Researcher: The surface this antibody Fv covers is a stretch of strands and neighbouring loops on translation initiation factor IF-1 from a Verrucomicrobiota bacterium.

The target sequence is: MSREDAIKVEGLIVEVLKANLFRVELANRHRLVAHVAAKARSTQLRFSPGDKVTVEMSPYDLSKGRITAEKSF

The starting binder is: VH: EVQLVQSGAEVKKPGESLRISCKGSGYDFGYHRMEWVRQMPGKGLEWMGDIQALFSYINYSPSFQGHVTISADKSISTAYLQWSSLKASDTAMYYCARIGGDYGTPLYYWGQGTLVTVSS VL: DIVMTQTPLSLPVTPGEPASISCKSSQSLYDEDFDIDELTWYLQKPGQSPQLLIYWADFLASGVPDRFSGSGSGTDFTLKISRVEAEDVGVYYCQNSLNKRPTFGQGTKLEIK

Modelled complex:
């Protein structure tokens, strides 16, 4: 099992892939695919290209992540 | 354009050491796993292991654990596969590849392969 | 490890006819969080490295002709070629990437008869 903590970063939604699946770009231009966490889905938040979101990633797999229920102004 | 460029073919004798390389370009090298895949002559594809160079996470297939060493040098965007003592059964084509899924940049790429021939 | 089983292992086809290749996994490849199946199809043409055809079970890779299609979910997956052309010869592999340990099917050799 990996020993590093989950990585939390802010990113920008750049593409909608499915209803709860998005391509997100980080400040360093790294792109990953993130799903909306189950808790965030229950709050009925909607995400669109251009939204800033917080993404959690495992340090082992930086190509995939999880959007938490945070949306930047 | 992602490119994975591997070192040239090798002809070795049993017991010799060898390190082959794979240079990745066109993407954030350390952010993506680099996989090593063996293809024995006339056979299918076998996953050997991978490395995520940014945090130095390495996984090995149980079949290859202890037989090979996987490493990387982020500063030159290069991954390595190394044997300390080659066997004739190591004769195969070796590919580096991105095969673990990646949705943020161009997907799944394979190097051109490095043929390793080990014979007495 | 997840065992990937392909059938058939050899597939002679008359040009212009359809072809179908089955891939079964020993456990589900469905990722509930992402709502995708982590199943990939490759073609290895004679003397070449493998090349991507289909990812996420049914997403056609860029530049791949639309005569190729993928279907299935969970443990049962199918690659179809609606009309086989001479350039389609080679060995087709399915691959899972679930759980960080990619495994491959045995390969299906497609030949023109």
């Amino acid at each position: 099992m990996s020993r590093e903590d989950a990585i939390k970063v802010e990113g920008l939604i750049v593409e909608v892939l499915k209803a709860n699946l998005f391509r997100v770009e980080l400040a360093n231009r790294h792109r990953l695919v993130a799903h909306v966490a189950a808790k965030a889905r229950s709050t009925q938040l909607r995400f669109s290209p251009g939204d800033k979101v917080t993404v959690e990633m495992s340090p082992y797999d930086l190509s995939k992540g999880r959007i938490t229920a945070e949306k930047s102004f | 354009e992602v490119q994975l460029v591997q070192s040239g073919a090798e002809v070795k004798k049993p017991g010799e050491s060898l390190r082959i390389s794979c240079k990745g370009s066109g993407y954030d090298f350390g952010y993506h796993r680099m996989e090593w895949v063996r293809q024995m002559p006339g056979k299918g594809l076998e996953w050997m292991g991978d490395i995520q160079a940014l945090f130095s996470y390495i996984n090995y297939s149980p079949s290859f654990q202890g037989h090979v060493t996987i490493s990387a040098d982020k500063s030159i965007s290069t991954a390595y596969l190394q044997w300390s003592s080659l066997k004739a059964s190591d004769t195969a084509m070796y590919y580096c590849a991105r095969i673990g899924g990646d949705y943020g940049t161009p997907l799944y790429y394979w190097g051109q392969g490095t043929l390793v021939t080990v014979s007495s | 490890d997840i065992v990937m089983t392909q059938t058939p292992l050899s597939l002679p086809v008359t040009p212009g006819e359809p072809a179908s290749i089955s891939c079964k996994s020993s456990q589900s490849l469905y990722d509930e969080d992402f709502d995708i199946d982590e199943l990939t199809w490759y073609l290895q043409k004679p003397g070449q490295s493998p090349q991507l055809l289909i990812y996420w079970a049914d997403f056609l890779a860029s530049g791949v002709p639309d005569r190729f299609s993928g279907s299935g979910s969970g443990t049962d997956f199918t690659l179809k070629i609606s009309r086989v052309e001479a350039e389609d010869v080679g060995v087709y592999y399915c691959q899972n990437s679930l759980n960080k340990r990619p495994t491959f099917g045995q390969g299906t050799k497609l030949e023109i008869k």

Modeller: All structures and binding effects here are model predictions, with no assay behind them. Numbering runs sequentially along each chain, without an antibody scheme.

Researcher: Heavy-chain Tyr103 makes a backbone hydrogen bond to target Arg23, and light-chain Asp58 has no steady contact. What does heavy-chain Tyr103→Ile + light-chain Asp58→Ser do to affinity?

Modeller: It raises predicted affinity, giving a new running best. Ile103 only grazes target Arg23 and Ser58 makes no lasting contact, so the contacts don't explain the gain.

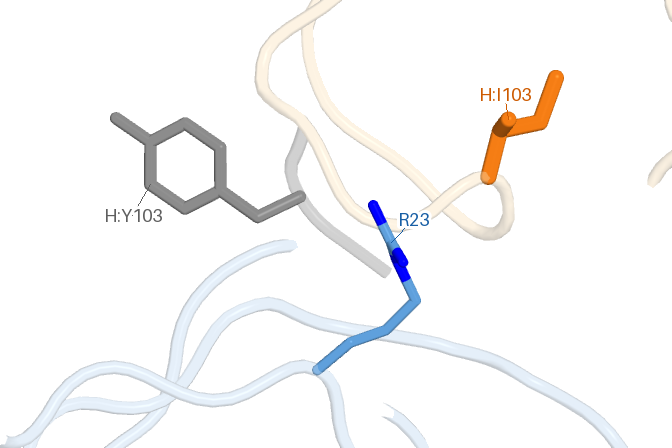
Heavy-chain Tyr103→Ile beside target Arg23, with the old binder laid onto the new pose, the old side chain gray, the new one orange and target residues blue. In every panel, a dashed line is a polar contact in that particular model; a bond that most other predictions lack is treated as absent in the text.

Researcher: Heavy-chain Asp28 brushes target Asn28, heavy-chain Gly101 brushes target Arg31 and Leu32, and heavy-chain Thr105 has no steady contact. Estimate the effect of heavy-chain Asp28→Phe + Gly101→Arg + Thr105→Lys.

Modeller: It likely impairs binding. Phe28 lies against target Asn28, Arg29 and His30, but Arg101 presses on target Lys64 and Lys105 skims target Arg23. Repulsion between positive charges may outweigh the added packing.

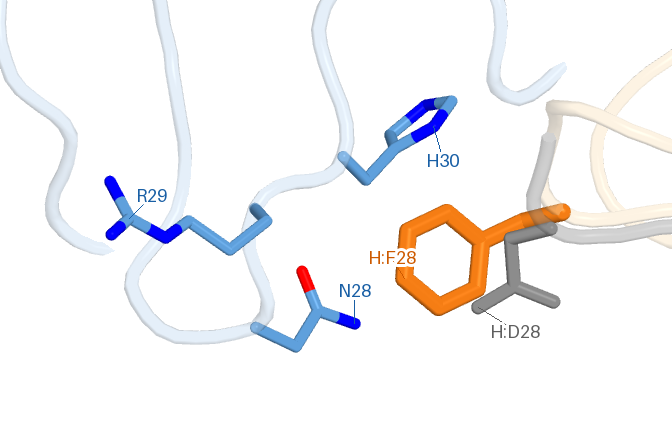
Heavy-chain Asp28→Phe with target Asn28, Arg29 and His30.

Researcher: Light-chain Phe34 rests against target Leu21, Val33, Ala34, His35 and Lys64. Does binding rise after Phe34→Leu?

Modeller: No, it is predicted to fall. Leucine no longer packs against target Val33 and Ala34, and light-chain Asp33 loses its backbone hydrogen bond to target His35. The broad ring probably fills this site better and steadies its loop.

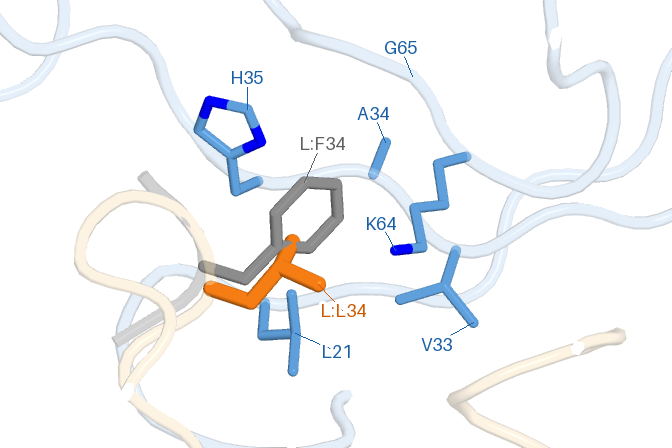
Light-chain Phe34→Leu among target Leu21, Val33, Ala34, His35 and Lys64.

Researcher: Besides that phenylalanine, take heavy-chain Gly100, with no steady contact, and light-chain Ile36, which grazes target Lys18 and Leu21. Does heavy-chain Gly100→Ile + light-chain Phe34→Trp + light-chain Ile36→His bind more tightly or more loosely?

Modeller: Far more loosely, by prediction, with no reliable placement on the target. Added bulk may crowd the interface, but no single change can be blamed.

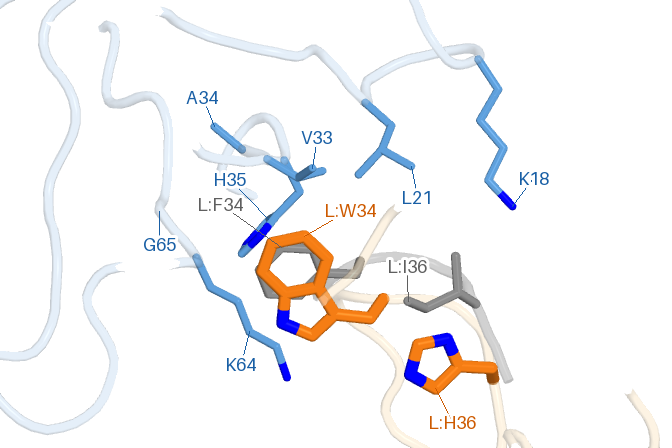
Light-chain Phe34→Trp + Ile36→His near target Lys18, Leu21, Val33 and His35.

Researcher: Heavy-chain Leu54 just reaches target Leu62. What does heavy-chain Leu54→Phe + Gly100→Ser, at that same non-contacting glycine, do to affinity?

Modeller: It lowers computed affinity. Phe54 is equally marginal and Ser100 finds no partner, so the contacts offer no explanation. Both replacements of Gly100 accompany losses, so its loop may need glycine's flexibility.

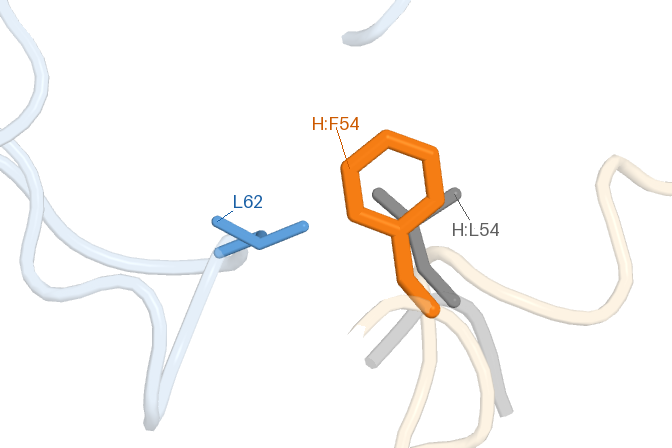
Heavy-chain Leu54→Phe beside target Leu62.

Researcher: Heavy-chain Phe55 covers target Ile7 and Pro59, heavy-chain Tyr57 covers target Pro59 and Tyr60, and light-chain Ile36 still grazes target Lys18 and Leu21. Estimate the effect of heavy-chain Phe55→Met + heavy-chain Tyr57→Ser + light-chain Ile36→Tyr.

Modeller: It likely impairs binding severely, and no dependable pose emerges. Aromatic rings stack well on proline, so removing both from target Pro59 is a plausible cause, though Tyr36 may contribute.

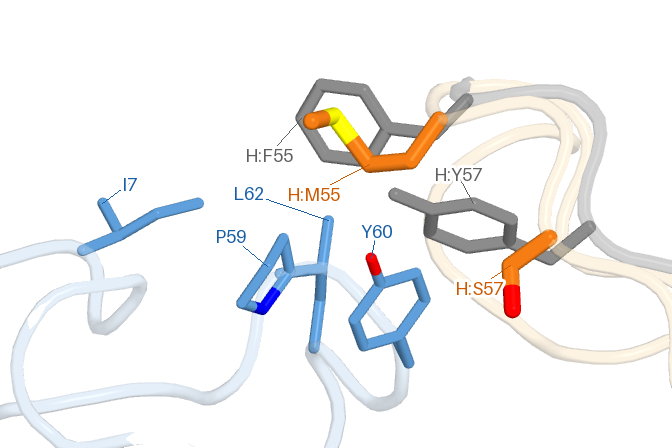
Heavy-chain Phe55→Met + Tyr57→Ser near target Ile7, Pro59 and Tyr60.

Researcher: Return to light-chain Phe34, seated between target Leu21, Val33 and their neighbours. Does binding rise after Phe34→Pro?

Modeller: No, predicted binding falls sharply, and the complex cannot be placed with confidence. Proline removes the aromatic ring and constrains the backbone, probably disrupting both packing and loop shape.

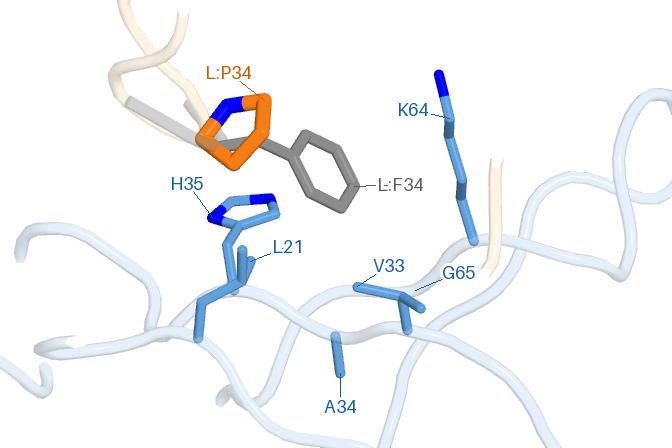
Light-chain Phe34→Pro laid onto the earlier pose, near target Leu21, Val33 and His35.

Researcher: Heavy-chain Tyr57 lies on target Pro59 and Tyr60, heavy-chain Asp102 skims target Arg31, and light-chain Trp56 covers target Leu17, Leu21 and Val33. Is binding tighter or looser with heavy-chain Tyr57→Ile + heavy-chain Asp102→Gln + light-chain Trp56→Ala?

Modeller: Looser, in the model. Ile57 keeps both partners, Gln102 brushes target Ser63 and Lys64, and heavy-chain Asp28 gains a hydrogen bond to target His30. Ala56 loses its hold on the hydrophobic patch, which is the likeliest cost.

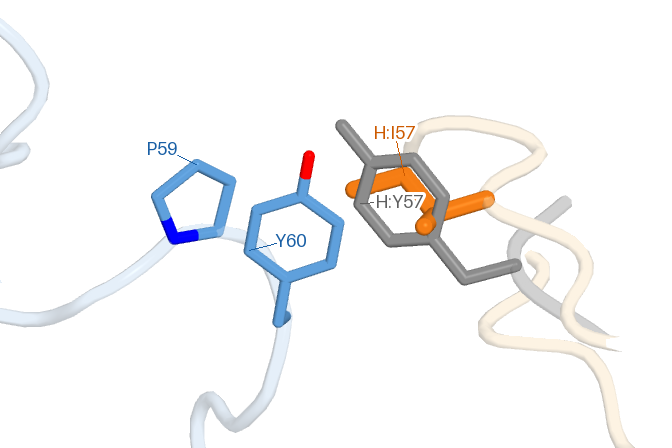
Heavy-chain Tyr57→Ile with target Pro59 and Tyr60.

Researcher: Light-chain Asp33 leans on target His35 and makes a backbone hydrogen bond to it. What does Asp33→Glu do to affinity?

Modeller: Nothing meaningful; predicted affinity holds steady, and the running best stays. Glutamate still packs and hydrogen-bonds with that histidine, so the extra length seems to be accommodated.

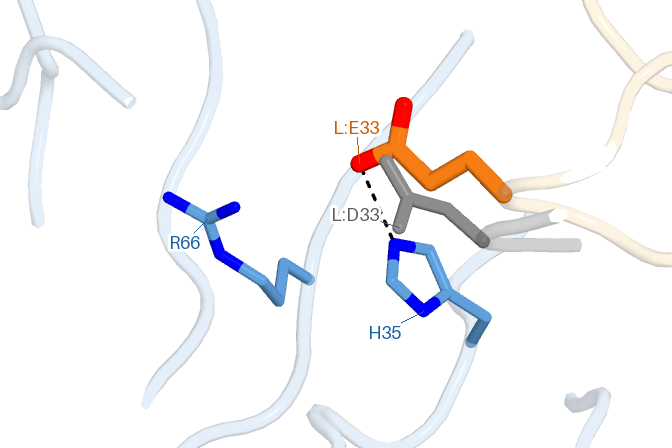
Light-chain Asp33→Glu with target His35 and Arg66.

Researcher: Estimate the effect of light-chain Asp33→Ser at that same contact with target His35.

Modeller: It likely maintains binding, and we keep aspartate. Serine preserves the packing and the backbone hydrogen bond, suggesting that the negative charge matters little here.

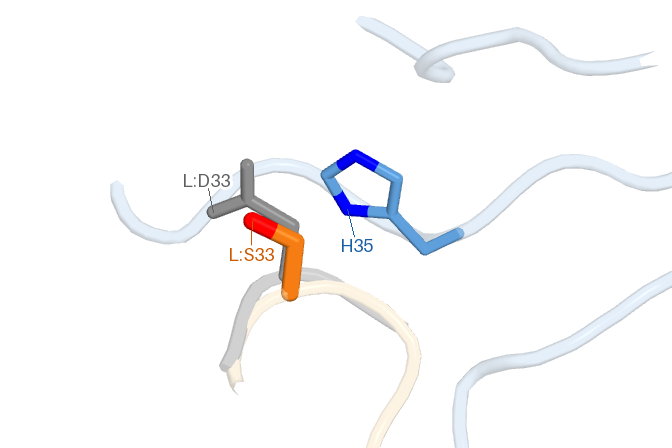
Light-chain Asp33→Ser with target His35.

Researcher: Heavy-chain Gly104 lightly touches target Arg23 and Val33, as light-chain Ile36 does target Lys18 and Leu21. Does binding rise after heavy-chain Gly104→Asp + light-chain Ile36→Leu?

Modeller: No, the prediction is a fall. Asp104 forms no salt bridge with target Arg23, and Leu36 stays peripheral. Heavy-chain Arg33 and Asn59 gain contact with target Tyr60, while light-chain Trp56 loses target Leu21, so the binder may shift unfavorably.

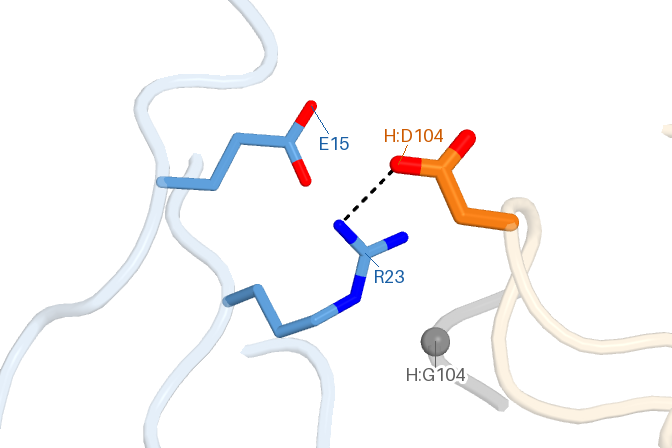
Heavy-chain Gly104→Asp near target Glu15 and Arg23, with the old binder laid onto the new pose.

Researcher: Light-chain Glu38 forms a salt bridge with target Lys64. Is binding tighter or looser with Glu38→Asn?

Modeller: Neither; it is predicted to bind about as well, and glutamate stays. The bridge disappears and light-chain Trp56 loses target Val33, while heavy-chain Ile103 settles against target Lys64. That packing may compensate, or the bridge may be worth little.

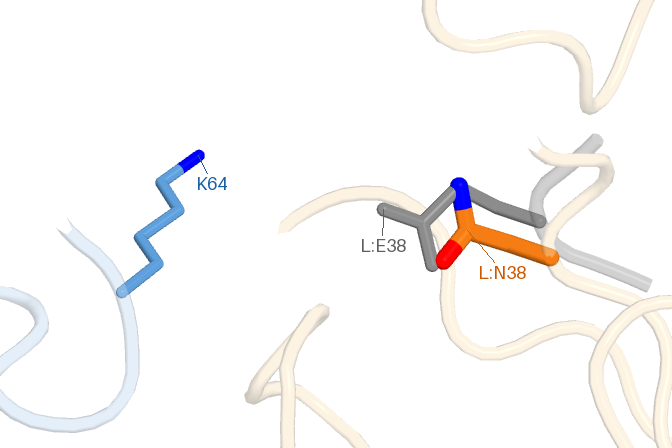
Light-chain Glu38→Asn with target Lys64.

Researcher: Heavy-chain Asp28 only brushes target Asn28. What does heavy-chain Asp28→Asn do to affinity?

Modeller: It raises predicted affinity and becomes the running best. The new asparagine hydrogen-bonds to the backbone of target Asn28. Its amide can donate a hydrogen bond where aspartate cannot, which may explain the gain.

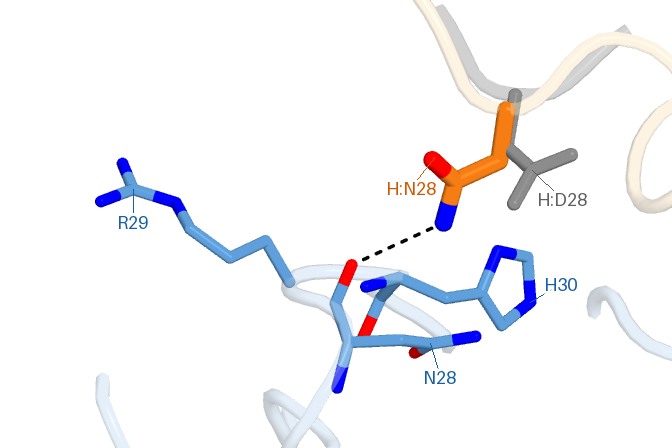
Heavy-chain Asp28→Asn with target Asn28, Arg29 and His30.

Researcher: Heavy-chain Arg33 now has a salt bridge with target Asp61, heavy-chain Gly101 grazes target Ser63, and heavy-chain Asp102 has no steady contact. Estimate the effect of heavy-chain Arg33→Leu + Gly101→Ser + Asp102→Asn.

Modeller: It likely impairs binding. Leu33 meets target Tyr60 and Asp61, Ser101 hydrogen-bonds to target Asp61 and touches target Lys64, and Asn102 rests on target Ser63. These contacts may not repay putting a nonpolar group beside a carboxylate, or losing glycine's flexibility.

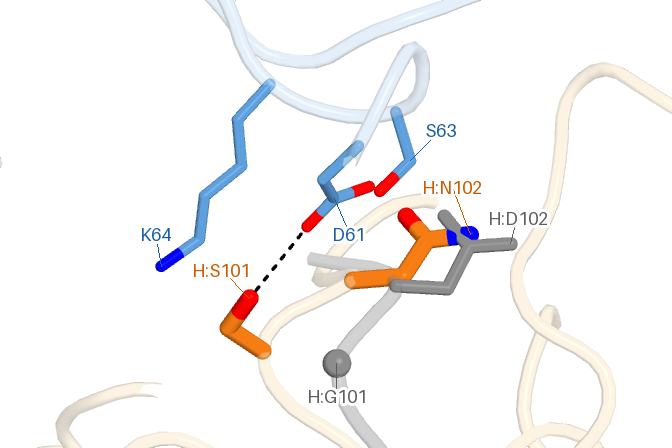
Heavy-chain Gly101→Ser + Asp102→Asn with target Asp61, Ser63 and Lys64.

Researcher: Heavy-chain Tyr31 hydrogen-bonds to target Asn28 and lies against target His30 and Leu62. Does binding rise after heavy-chain Tyr31→Thr + Arg33→Tyr, which also replaces the partner of target Asp61?

Modeller: No, it stays flat in the prediction, so neither is kept. Thr31 retains the packing and hydrogen-bonds to target His30, while Tyr33 lies on target Tyr60 and bonds to its backbone. These gains may offset losing the salt bridge and heavy-chain Asn28's hydrogen bond.

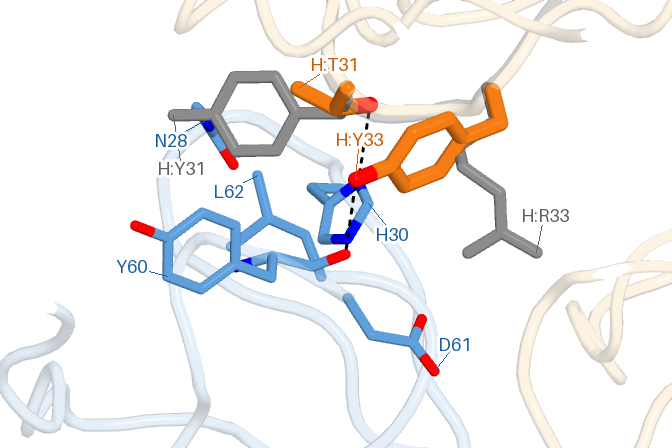
Heavy-chain Tyr31→Thr + Arg33→Tyr with target Asn28, His30, Tyr60, Asp61 and Leu62.

Researcher: Heavy-chain Tyr31 still meets target Asn28, His30 and Leu62, while heavy-chain Ile99 and light-chain Phe59 have no steady contacts. Is binding tighter or looser with heavy-chain Tyr31→Trp + heavy-chain Ile99→Gly + light-chain Phe59→Tyr?

Modeller: Tighter, by prediction, and all three enter the running best. Trp31 gives up the hydrogen bond but spans target Leu26, His30 and Leu62. Gly99 makes no contact and Tyr59 skims target Lys18. Broader hydrophobic coverage may help, though the credit belongs to the combination.

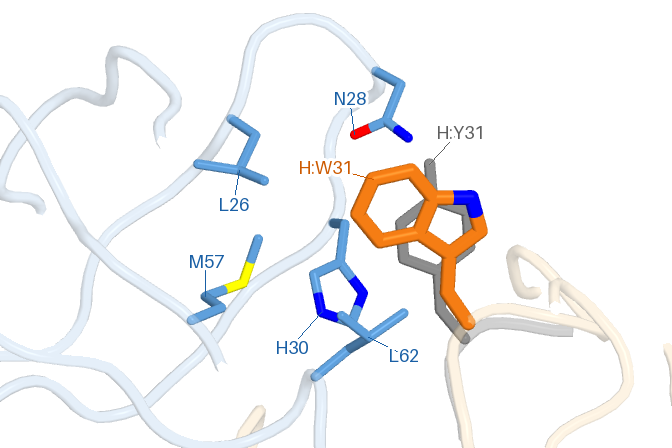
Heavy-chain Tyr31→Trp among target Leu26, Asn28, His30, Met57 and Leu62.

Researcher: Heavy-chain Asn28 bonds to the backbone of target Asn28, while heavy-chain Phe55 and Tyr57 together cover target Ile7, Pro59 and Tyr60. What does heavy-chain Asn28→Asp + Phe55→Tyr + Tyr57→Asp do to affinity?

Modeller: It greatly lowers predicted affinity, leaving no trustworthy pose. It reverses a helpful change and puts a charge where a ring packed, and either could contribute.

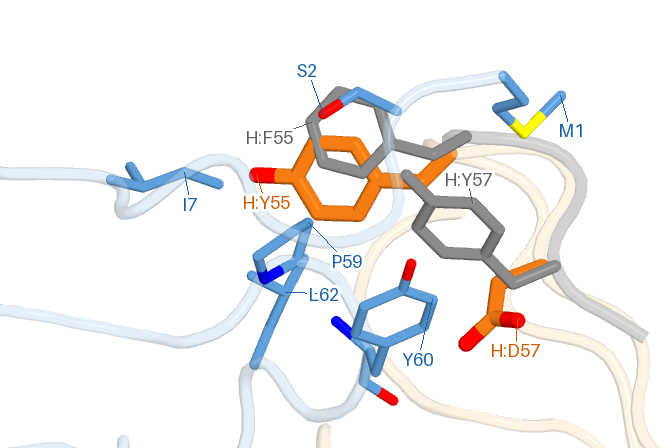
Heavy-chain Phe55→Tyr + Tyr57→Asp laid onto the earlier pose, near target Ile7, Pro59 and Tyr60.

Researcher: Heavy-chain Trp31 spans target Leu26, His30 and Leu62. Estimate the effect of Trp31→Asp.

Modeller: It likely impairs binding. Aspartate keeps only target His30. Heavy-chain Asn28 and Gln52 lose their hydrogen bonds to the target backbone, and heavy-chain His32 loses its packing against target His30. A short, charged side chain probably suits the leucines poorly and unsettles its neighbours.

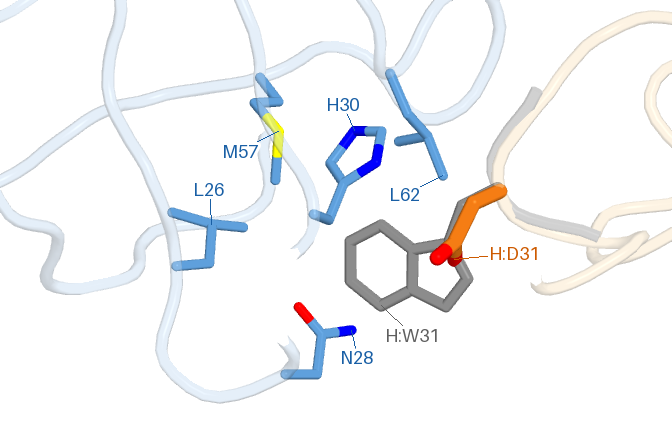
Heavy-chain Trp31→Asp among target Leu26, Asn28, His30, Met57 and Leu62.

Researcher: Which design is best overall?

Modeller: The one carrying heavy-chain Asp28→Asn + Tyr31→Trp + Ile99→Gly + Tyr103→Ile and light-chain Asp58→Ser + Phe59→Tyr. It is predicted to bind far better than the start, with moderate confidence in its interface.

Its sequence is: VH: EVQLVQSGAEVKKPGESLRISCKGSGYNFGWHRMEWVRQMPGKGLEWMGDIQALFSYINYSPSFQGHVTISADKSISTAYLQWSSLKASDTAMYYCARGGGDIGTPLYYWGQGTLVTVSS VL: DIVMTQTPLSLPVTPGEPASISCKSSQSLYDEDFDIDELTWYLQKPGQSPQLLIYWASYLASGVPDRFSGSGSGTDFTLKISRVEAEDVGVYYCQNSLNKRPTFGQGTKLEIK

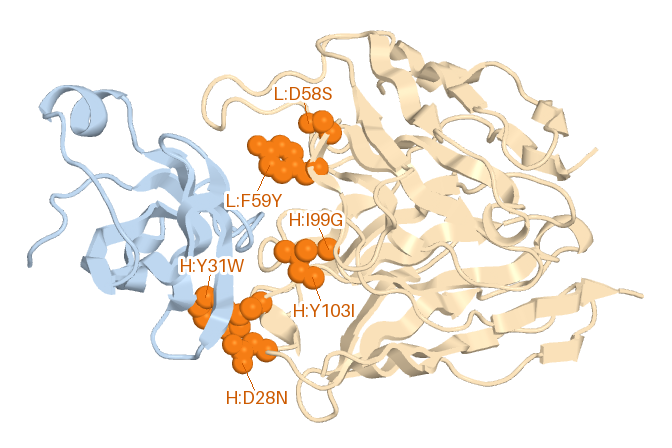
The whole final complex, with the target pale blue, the binder pale orange and side chains that differ from the start as orange spheres.

Researcher: What does this target want from a binder?

Modeller: The predictions favor hydrophobic cover in three places. Light-chain Phe34 and Trp56 cover the patch around target Leu21 and Val33, where even leucine falls short of the phenylalanine. Heavy-chain Trp31 covers target Leu26, His30 and Leu62. Heavy-chain Phe55 and Tyr57 flank target Pro59, though their evidence comes only from combined changes.

Around these, the predictions favor a neutral hydrogen-bond donor at heavy-chain position 28. The best design also keeps hydrogen bonds from heavy-chain Gln52 to the backbone of target Pro59 and from the heavy-chain backbone at positions 102 and 103 to target Arg23, plus a salt bridge between light-chain Asp35 and target Lys18. Light-chain positions 33 and 38 tolerate losing their charge.

The predictions argue against proline at light-chain position 34, aspartate at heavy-chain position 31, and small or charged replacements for the packing rings. More tentatively, they advise against positive charge beside target Lys64 and against replacing heavy-chain Gly100, Gly101 or Gly104.